The target is a DUF3224 domain-containing protein from Pseudomonadota.

Target sequence: MKHHSKGAFEVKLQPLDAYNRTEGSGLGRMSIDKQFHGELDATSQGEMLHAGNSKGSGGYVAIERVTGTLDGRRGAFSLQHNATMTNGVPYLDIIVVPGSGSGELVGLDGTMKIIIEAGGKHFYEFDYELAQ

Starting minibinder sequence: GESVAEEIERRAREARKEPEKAGELIRFAAEAIRSGREEEVLEAIRSSPVLREVLRFHIIAVLMFGSSPEERRNFREVYELFESQ

Predicted starting complex, target first:
Amino acid sequence: MKHHSKGAFEVKLQPLDAYNRTEGSGLGRMSIDKQFHGELDATSQGEMLHAGNSKGSGGYVAIERVTGTLDGRRGAFSLQHNATMTNGVPYLDIIVVPGSGSGELVGLDGTMKIIIEAGGKHFYEFDYELAQ
Amino acid sequence: GESVAEEIERRAREARKEPEKAGELIRFAAEAIRSGREEEVLEAIRSSPVLREVLRFHIIAVLMFGSSPEERRNFREVYELFESQ
């Protein structure tokens, strides 16, 4: 019913030309490419919009499509991010986009956390349910 | 060899293309500040549009990748200098 899956991941961000080029807006966008390892063995591609300032505050929203295998089930799903940095204090919320599961992952619902360990290695923890 | 400003510019051009490298740039700049060369770092910030662009989006990389206590300290030291502009 409820599952907890974990592993490592790598991510590449690629800055893209902004289409909203208002001077001083701080708006930008990036592509996201990830490789998940472990209990989620998958890749993802994503789109990010971001805004920041020179004073250590900013935020981003993103959606990424994950394709591969989760605990032996093959399929795909989307994750959405809502993140802020407020005077250096981070906040990050990552959830499964409702109804986005496909293949053996239809009915997937859950949340993901990002964990940084000593040495700078990046890990995820994915808490999810599958509902029919 | 290479001056602090030259090294920062080189790393900033790398990080503009590969945002995941912005953390190493921030670390290098923070180490230069701690070693008494903050005026060279400040001059690089003032004279490099590329560096200023990278500093603005490094916040996003920290949010996406997470950060260690050391990385947050380095970030704070550089941004406090940048903010003083």

Every structure and outcome here is a computer prediction, and none has been confirmed by experiment.

## Leu63Arg

The starting design has no reliable pose on the target, so its Leu63, in helix 4, has no known partners. What does Leu63Arg do?

The calculation disfavors it, and the starting design remains the working design. The mutant also lacks a reliable pose, so contacts cannot explain the loss.

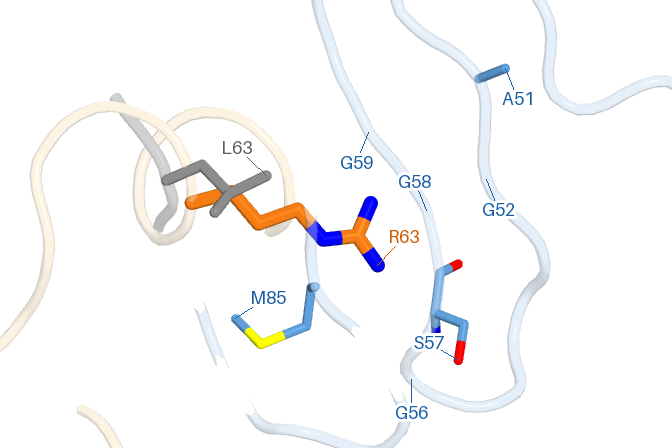
Leu63Arg near target Gly58, Gly59 and Met85, with the old side chain gray, the new one orange and target residues blue. Dashes in these pictures mark polar contacts in a single prediction; only those that persist from model to model count as bonds in the text.

## Glu83Asp

Binder Glu83, in helix 5, likewise has no established contacts. Does shortening it with Glu83Asp matter?

Predicted affinity stays about level, and Glu83 is retained. The swap preserves the negative charge, and the binder's placement remains uncertain.

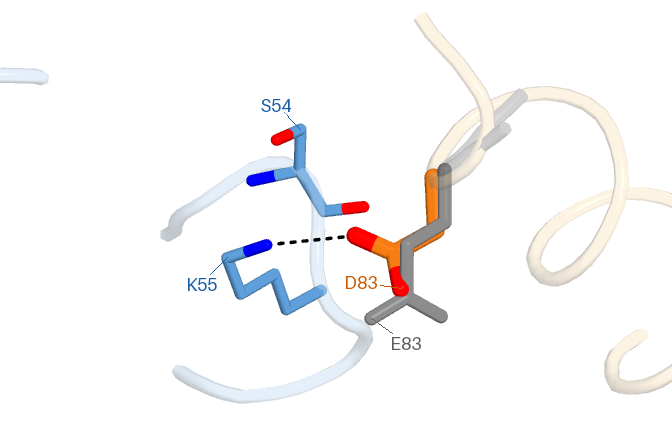
Glu83Asp with target Ser54 and Lys55.

## Gly66Leu

Binder Gly66 lies in a loop, with no dependable contacts to read. How does Gly66Leu fare?

It underperforms in silico and is dropped. No trustworthy pose emerges, though leucine may restrict a loop that relies on glycine's flexibility.

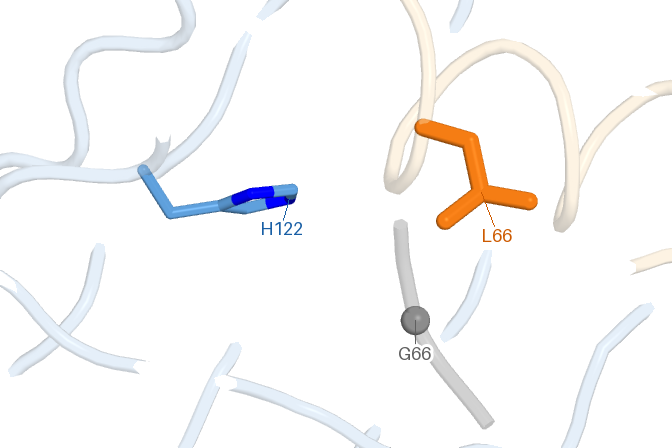
Gly66Leu near target His122, with the old binder overlaid on the new pose.

## Lys17Tyr

Lys17 is another binder loop residue without known partners. What follows from Lys17Tyr?

Predicted affinity rises, and this mutant becomes the working design. The binder now has a credible pose, with Tyr17 resting on target Pro15 and Met30. An aromatic ring probably covers these nonpolar side chains better than a flexible, charged lysine can.

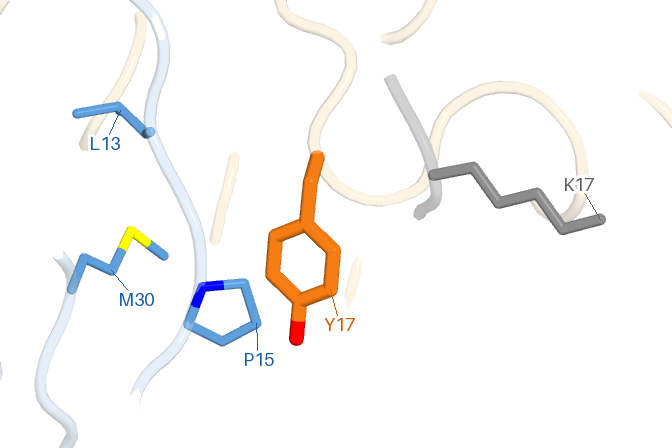
Lys17Tyr with target Leu13, Pro15 and Met30, the old binder overlaid on the new pose.

## Met64Arg

In the working design, Met64 of helix 4 nestles against target Leu13, Ile32, Met48 and Tyr60. What happens with Met64Arg?

Predicted affinity falls sharply, so Met64 stays. The binder no longer has a well-defined position. The likely cause is the cost of burying a charge among the largely hydrophobic side chains of these target strands.

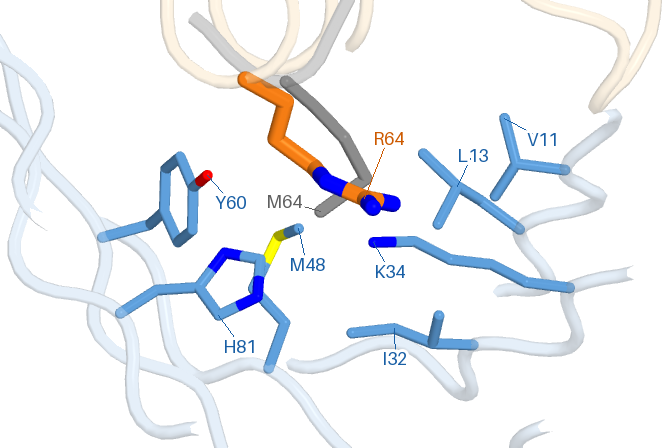
Met64Arg with target Leu13, Ile32, Met48 and Tyr60.

## Met64Phe

How does Met64Phe compare, offering a ring where the binder's methionine meets target Leu13, Ile32, Met48 and Tyr60?

The calculation rates the two about equally, and the working design is unchanged. The pose shifts, however, placing Phe64 on target Tyr60, Ala83, Thr84 and Met85. Binder Arg16 gains a salt bridge to target Asp17, and binder Pro19 and Phe57 reach target Pro15. Meanwhile, binder Tyr17, Arg56 and Phe57 lose target Met30, Ser54 and Leu13, respectively. Gains and losses appear to cancel, so the tie does not show that the ring fits methionine's site.

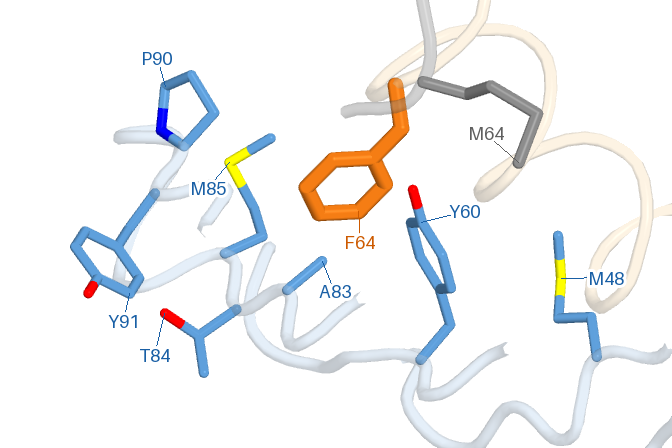
Met64Phe with target Tyr60, Ala83, Thr84 and Met85.

## Gly66Pro

The binder's loop residue Gly66 only grazes target Ile114, Ile116 and His122. What is the effect of Gly66Pro?

The swap is strongly disfavored by the calculation and is discarded. The pose becomes uncertain. Since leucine also fared poorly here, the loop may need glycine's backbone freedom or its small size.

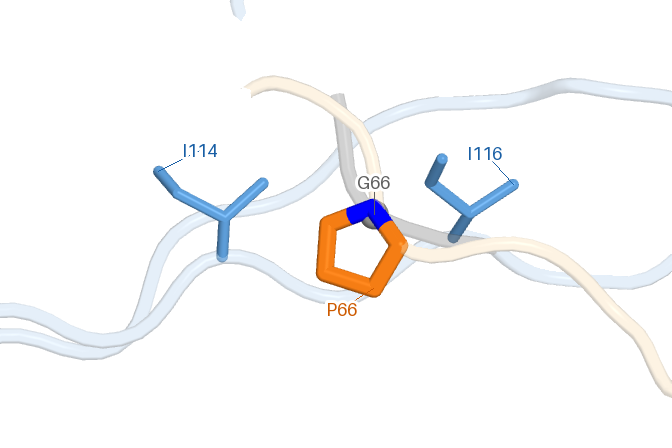
Gly66Pro with target Ile114 and Ile116.

## Leu63Trp

Binder Leu63 now lies against target Tyr60, Ala83, Thr84, Met85 and Pro90. What comes of enlarging it with Leu63Trp?

Predicted affinity decreases, and leucine is kept. The mutant has no dependable pose. Tryptophan is hydrophobic too, but its broad, rigid rings are probably too bulky for this space.

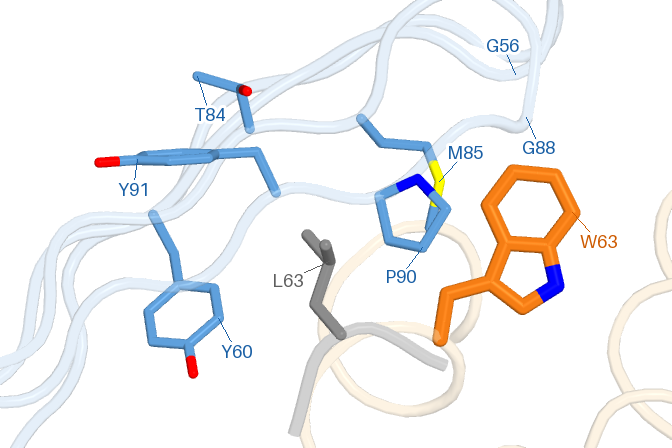
Leu63Trp with target Tyr60, Thr84, Met85 and Pro90.

## Leu55Asn

Leu55, in the binder's helix 4, leans on Ser54 in a target loop. How does the polar swap Leu55Asn perform?

It performs about the same in silico and is not carried forward. Asn55 hydrogen-bonds to the backbone of target Ser54 and Lys55, and binder Tyr79 gains contact with target Asn87. Binder Arg56 and Ile59 lose target Asn53 and Ser57, respectively. This polar loop seems to accept either packing or hydrogen bonding.

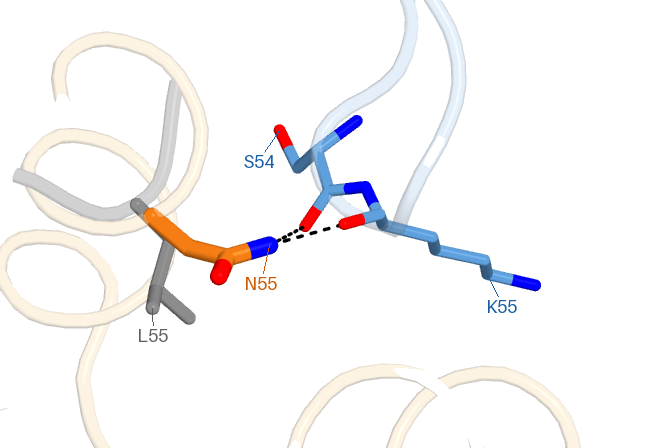
Leu55Asn with target Ser54 and Lys55.

## Met64Glu

What does Met64Glu do, putting a negative charge where the binder touches target Leu13, Ile32, Met48 and Tyr60?

The mutant underperforms in silico and is set aside. As with arginine, no reliable pose remains, which suggests that this hydrophobic patch resists a charge of either sign.

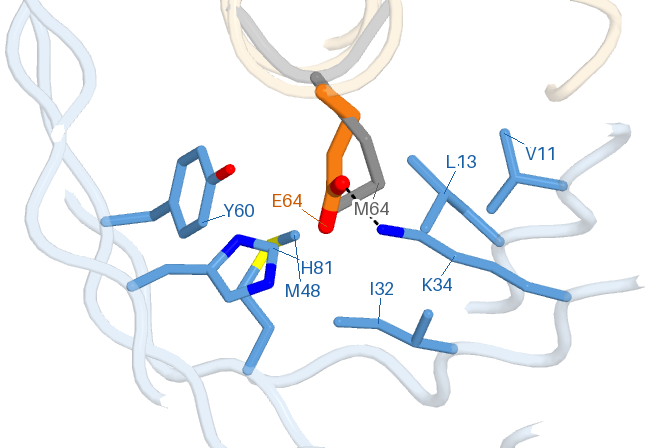
Met64Glu with target Leu13, Ile32, Met48 and Tyr60.

## Phe57Ile

Phe57, in the binder's helix 4, covers target Leu13 and Met30. What changes with Phe57Ile?

Predicted affinity hardly moves, and Phe57 stays. Ile57 holds target Met30 but no longer reaches Leu13, while binder Tyr17 loses target Met30 and binder Arg56 loses target Asn53. A smaller hydrophobic side chain apparently suffices, although the contacts do not explain why these losses cost so little.

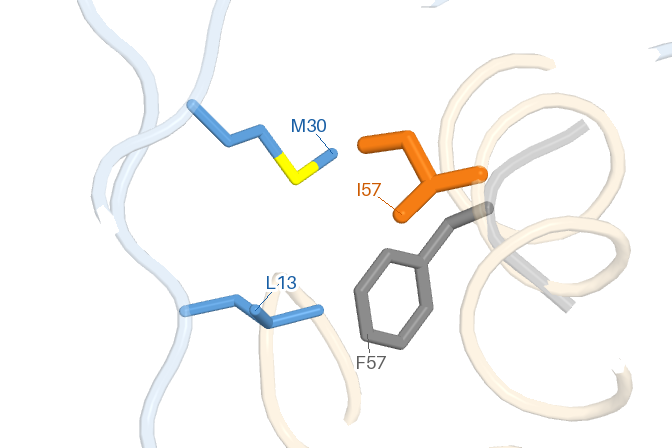
Phe57Ile with target Leu13 and Met30.

## Leu63Glu

How does the binder respond to Leu63Glu, at its contact with target Tyr60, Ala83, Thr84, Met85 and Pro90?

There is a steep fall in predicted affinity, and the swap is rejected. The pose is no longer credible. Glutamate is near leucine in size, so the likely problem is a carboxylate shut away from water on a mostly nonpolar surface.

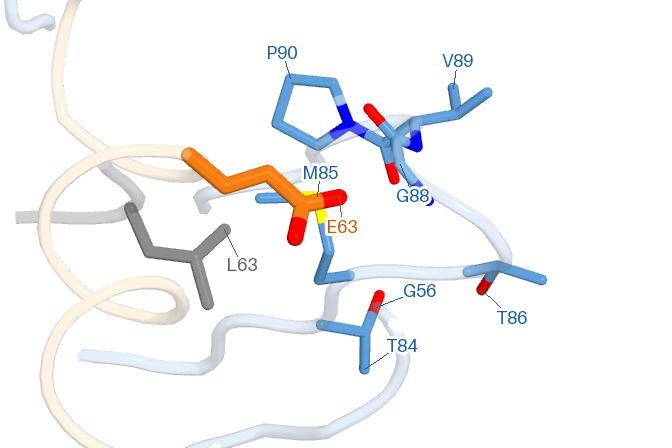
Leu63Glu overlaid on the earlier pose, with target Thr84, Met85 and Pro90.

## Tyr17Glu

The binder's Tyr17 sits on target Pro15 and Met30. Where does Tyr17Glu lead?

The calculation disfavors the mutant, so tyrosine remains. Glutamate, like the original lysine, leaves the binder without a settled pose. This supports the idea that the ring's nonpolar surface is what helps, since neither charge replaces it.

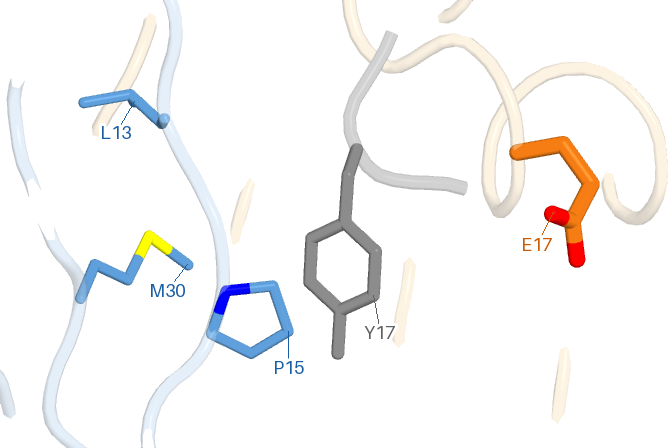
Tyr17Glu overlaid on the earlier pose, with target Leu13, Pro15 and Met30.

## Arg52Glu

Arg52, in the binder's helix 4, rests against target Ser54. What does reversing its charge with Arg52Glu bring?

The mutant outperforms the working design in silico and takes its place. Glu52 only brushes target Ser54, so direct contacts do not account for the gain. A negative charge might better suit the neighborhood of target Lys55, but no salt bridge is seen.

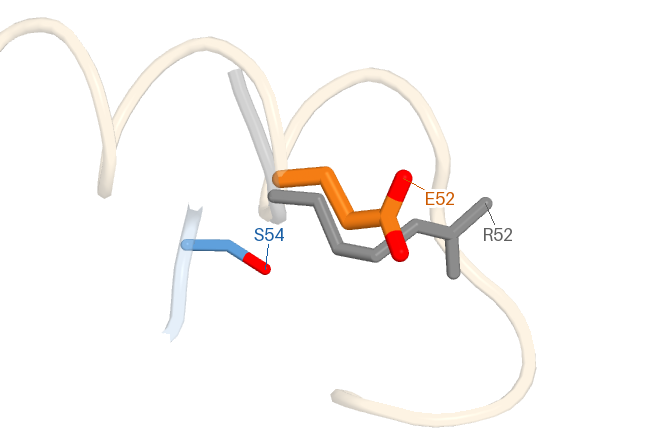
Arg52Glu with target Ser54.

## Met64Phe with Glu52

With Glu52 in the binder, Met64 still contacts target Leu13, Ile32, Met48 and Tyr60. How does Met64Phe do in this setting?

Predicted affinity decreases, and methionine is retained. Phe64 keeps those partners and adds target Val11 and Lys34, but binder Phe57 loses target Leu13. The ring may crowd a site that flexible methionine fits easily, whereas the earlier shift in pose let it sit elsewhere.

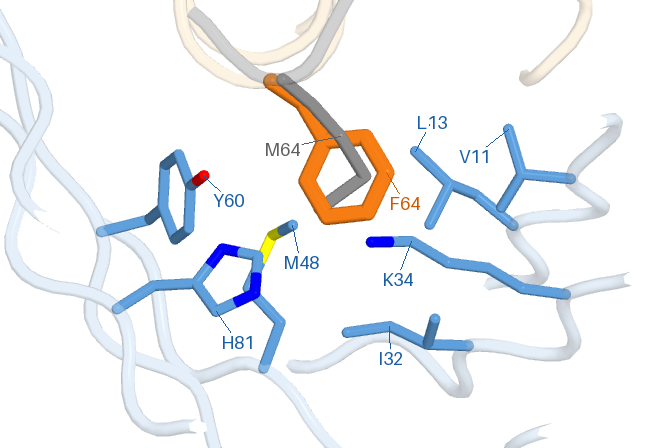
Met64Phe with target Val11, Leu13, Ile32, Lys34, Met48 and Tyr60.

## Arg16Glu

Arg16, in a binder loop, makes no lasting contact with the target. What is the result of Arg16Glu?

Predicted affinity increases greatly, and this mutant is the new working design. Glu16 makes no lasting contact either. Elsewhere, binder Glu52 settles on target Ser54, binder Arg72 meets target Pro90, and binder Tyr79 hydrogen-bonds to the backbone of target Asn87. The effect is presumably indirect, perhaps through the binder's charge balance or loop shape, and local contacts do not explain it.

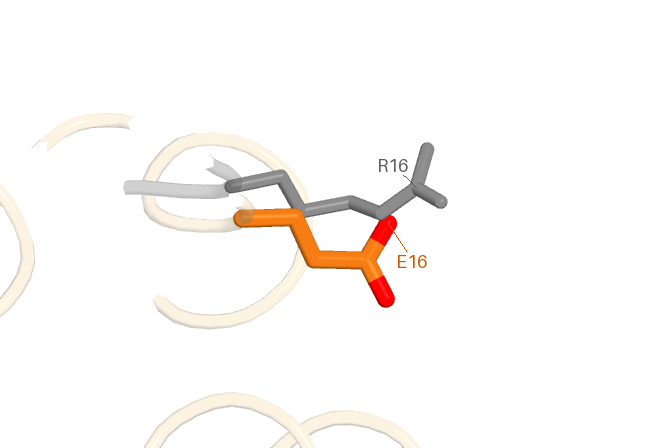
Arg16Glu, with no target residue close enough to be drawn.

## Leu63Trp with Glu16 and Glu52

In the updated binder, Leu63 still touches target Tyr60, Ala83, Thr84, Met85 and Pro90. How does Leu63Trp fare here?

It underperforms by a wide margin in silico, and Leu63 stays. Once more the pose becomes unreliable, consistent with a site too tight for tryptophan in either version of the binder.

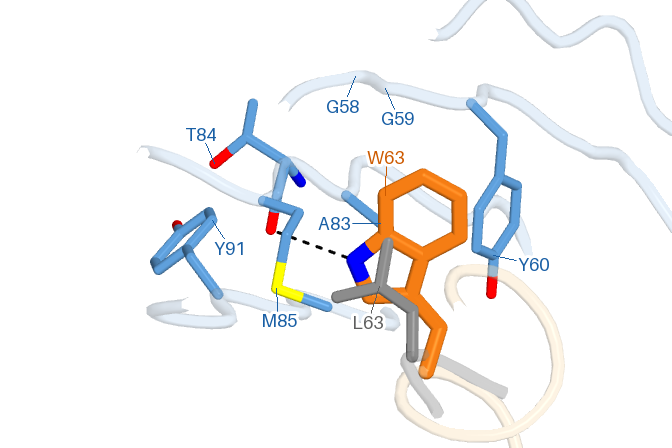
Leu63Trp with target Tyr60, Ala83, Thr84 and Met85.

## Met64Phe with Glu16 and Glu52

Binder Met64 remains against target Leu13, Ile32, Met48 and Tyr60. What does Met64Phe do now that both glutamates are present?

The calculation strongly disfavors it, leaving the working design unchanged. Phe64 keeps methionine's partners and also reaches target Val11, Lys34 and His81, while binder Phe65 and Tyr79 gain target Leu13 and Ser54, respectively. But Tyr79 loses its hydrogen bonds to the backbone of target Asn87 and Gly88, and binder Ile59 leaves target Gly58. The ring's extra contacts seem to come at the expense of the fit elsewhere.

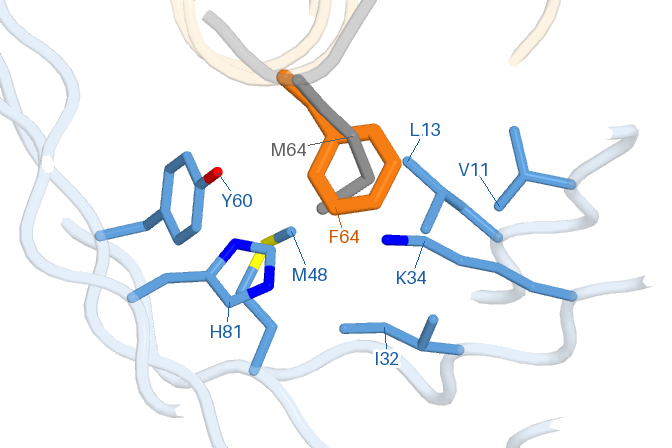
Met64Phe with target Val11, Leu13, Ile32, Lys34, Met48, Tyr60 and His81.

## What the target asks of a binder

The best design carries Lys17Tyr, Arg52Glu and Arg16Glu. It far outperforms the starting design in silico and has a confidently predicted interface.

Final sequence: GESVAEEIERRAREAEYEPEKAGELIRFAAEAIRSGREEEVLEAIRSSPVLEEVLRFHIIAVLMFGSSPEERRNFREVYELFESQ

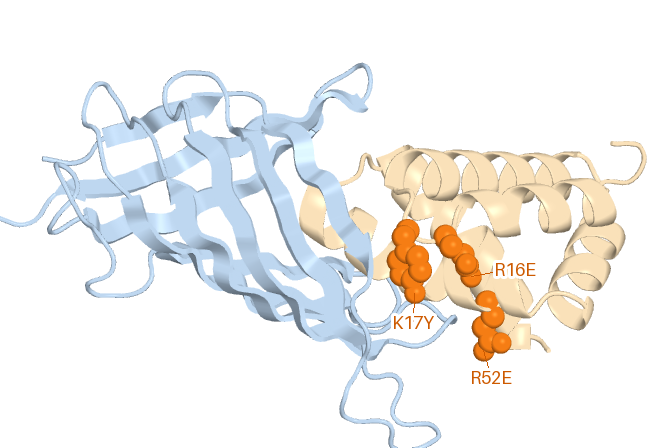
The final complex, with the target pale blue, the binder pale orange and side chains that differ from the start as orange spheres.

The predictions favor a hydrophobic face on binder helix 4, laid across the target's strands. At its center, leucine at binder position 63 suits the surface around target Tyr60, Met85 and Pro90, and flexible methionine at 64 suits target Leu13, Ile32, Met48 and Tyr60. Beside them, the calculation prefers tyrosine at binder position 17, over target Pro15 and Met30, and accepts phenylalanine or isoleucine at 57. Binder Ile59, Ile60, Val62 and Phe65 extend this face but were never varied.

The target's loops offer more polar contacts. Binder position 55 tolerates leucine or asparagine beside target Ser54. From helix 5, binder Arg76 hydrogen-bonds to the backbone of target Asn87, and binder Tyr79 to that of Asn87 and Gly88, though neither was tested by a swap. Glutamate is favored over arginine at binder positions 16 and 52, for reasons the contacts leave open.

The predictions argue against charges at binder positions 17, 63 and 64, tryptophan at 63, and leucine or proline in place of Gly66. Phenylalanine at 64 ties at best, even though it can touch more of the target than methionine does.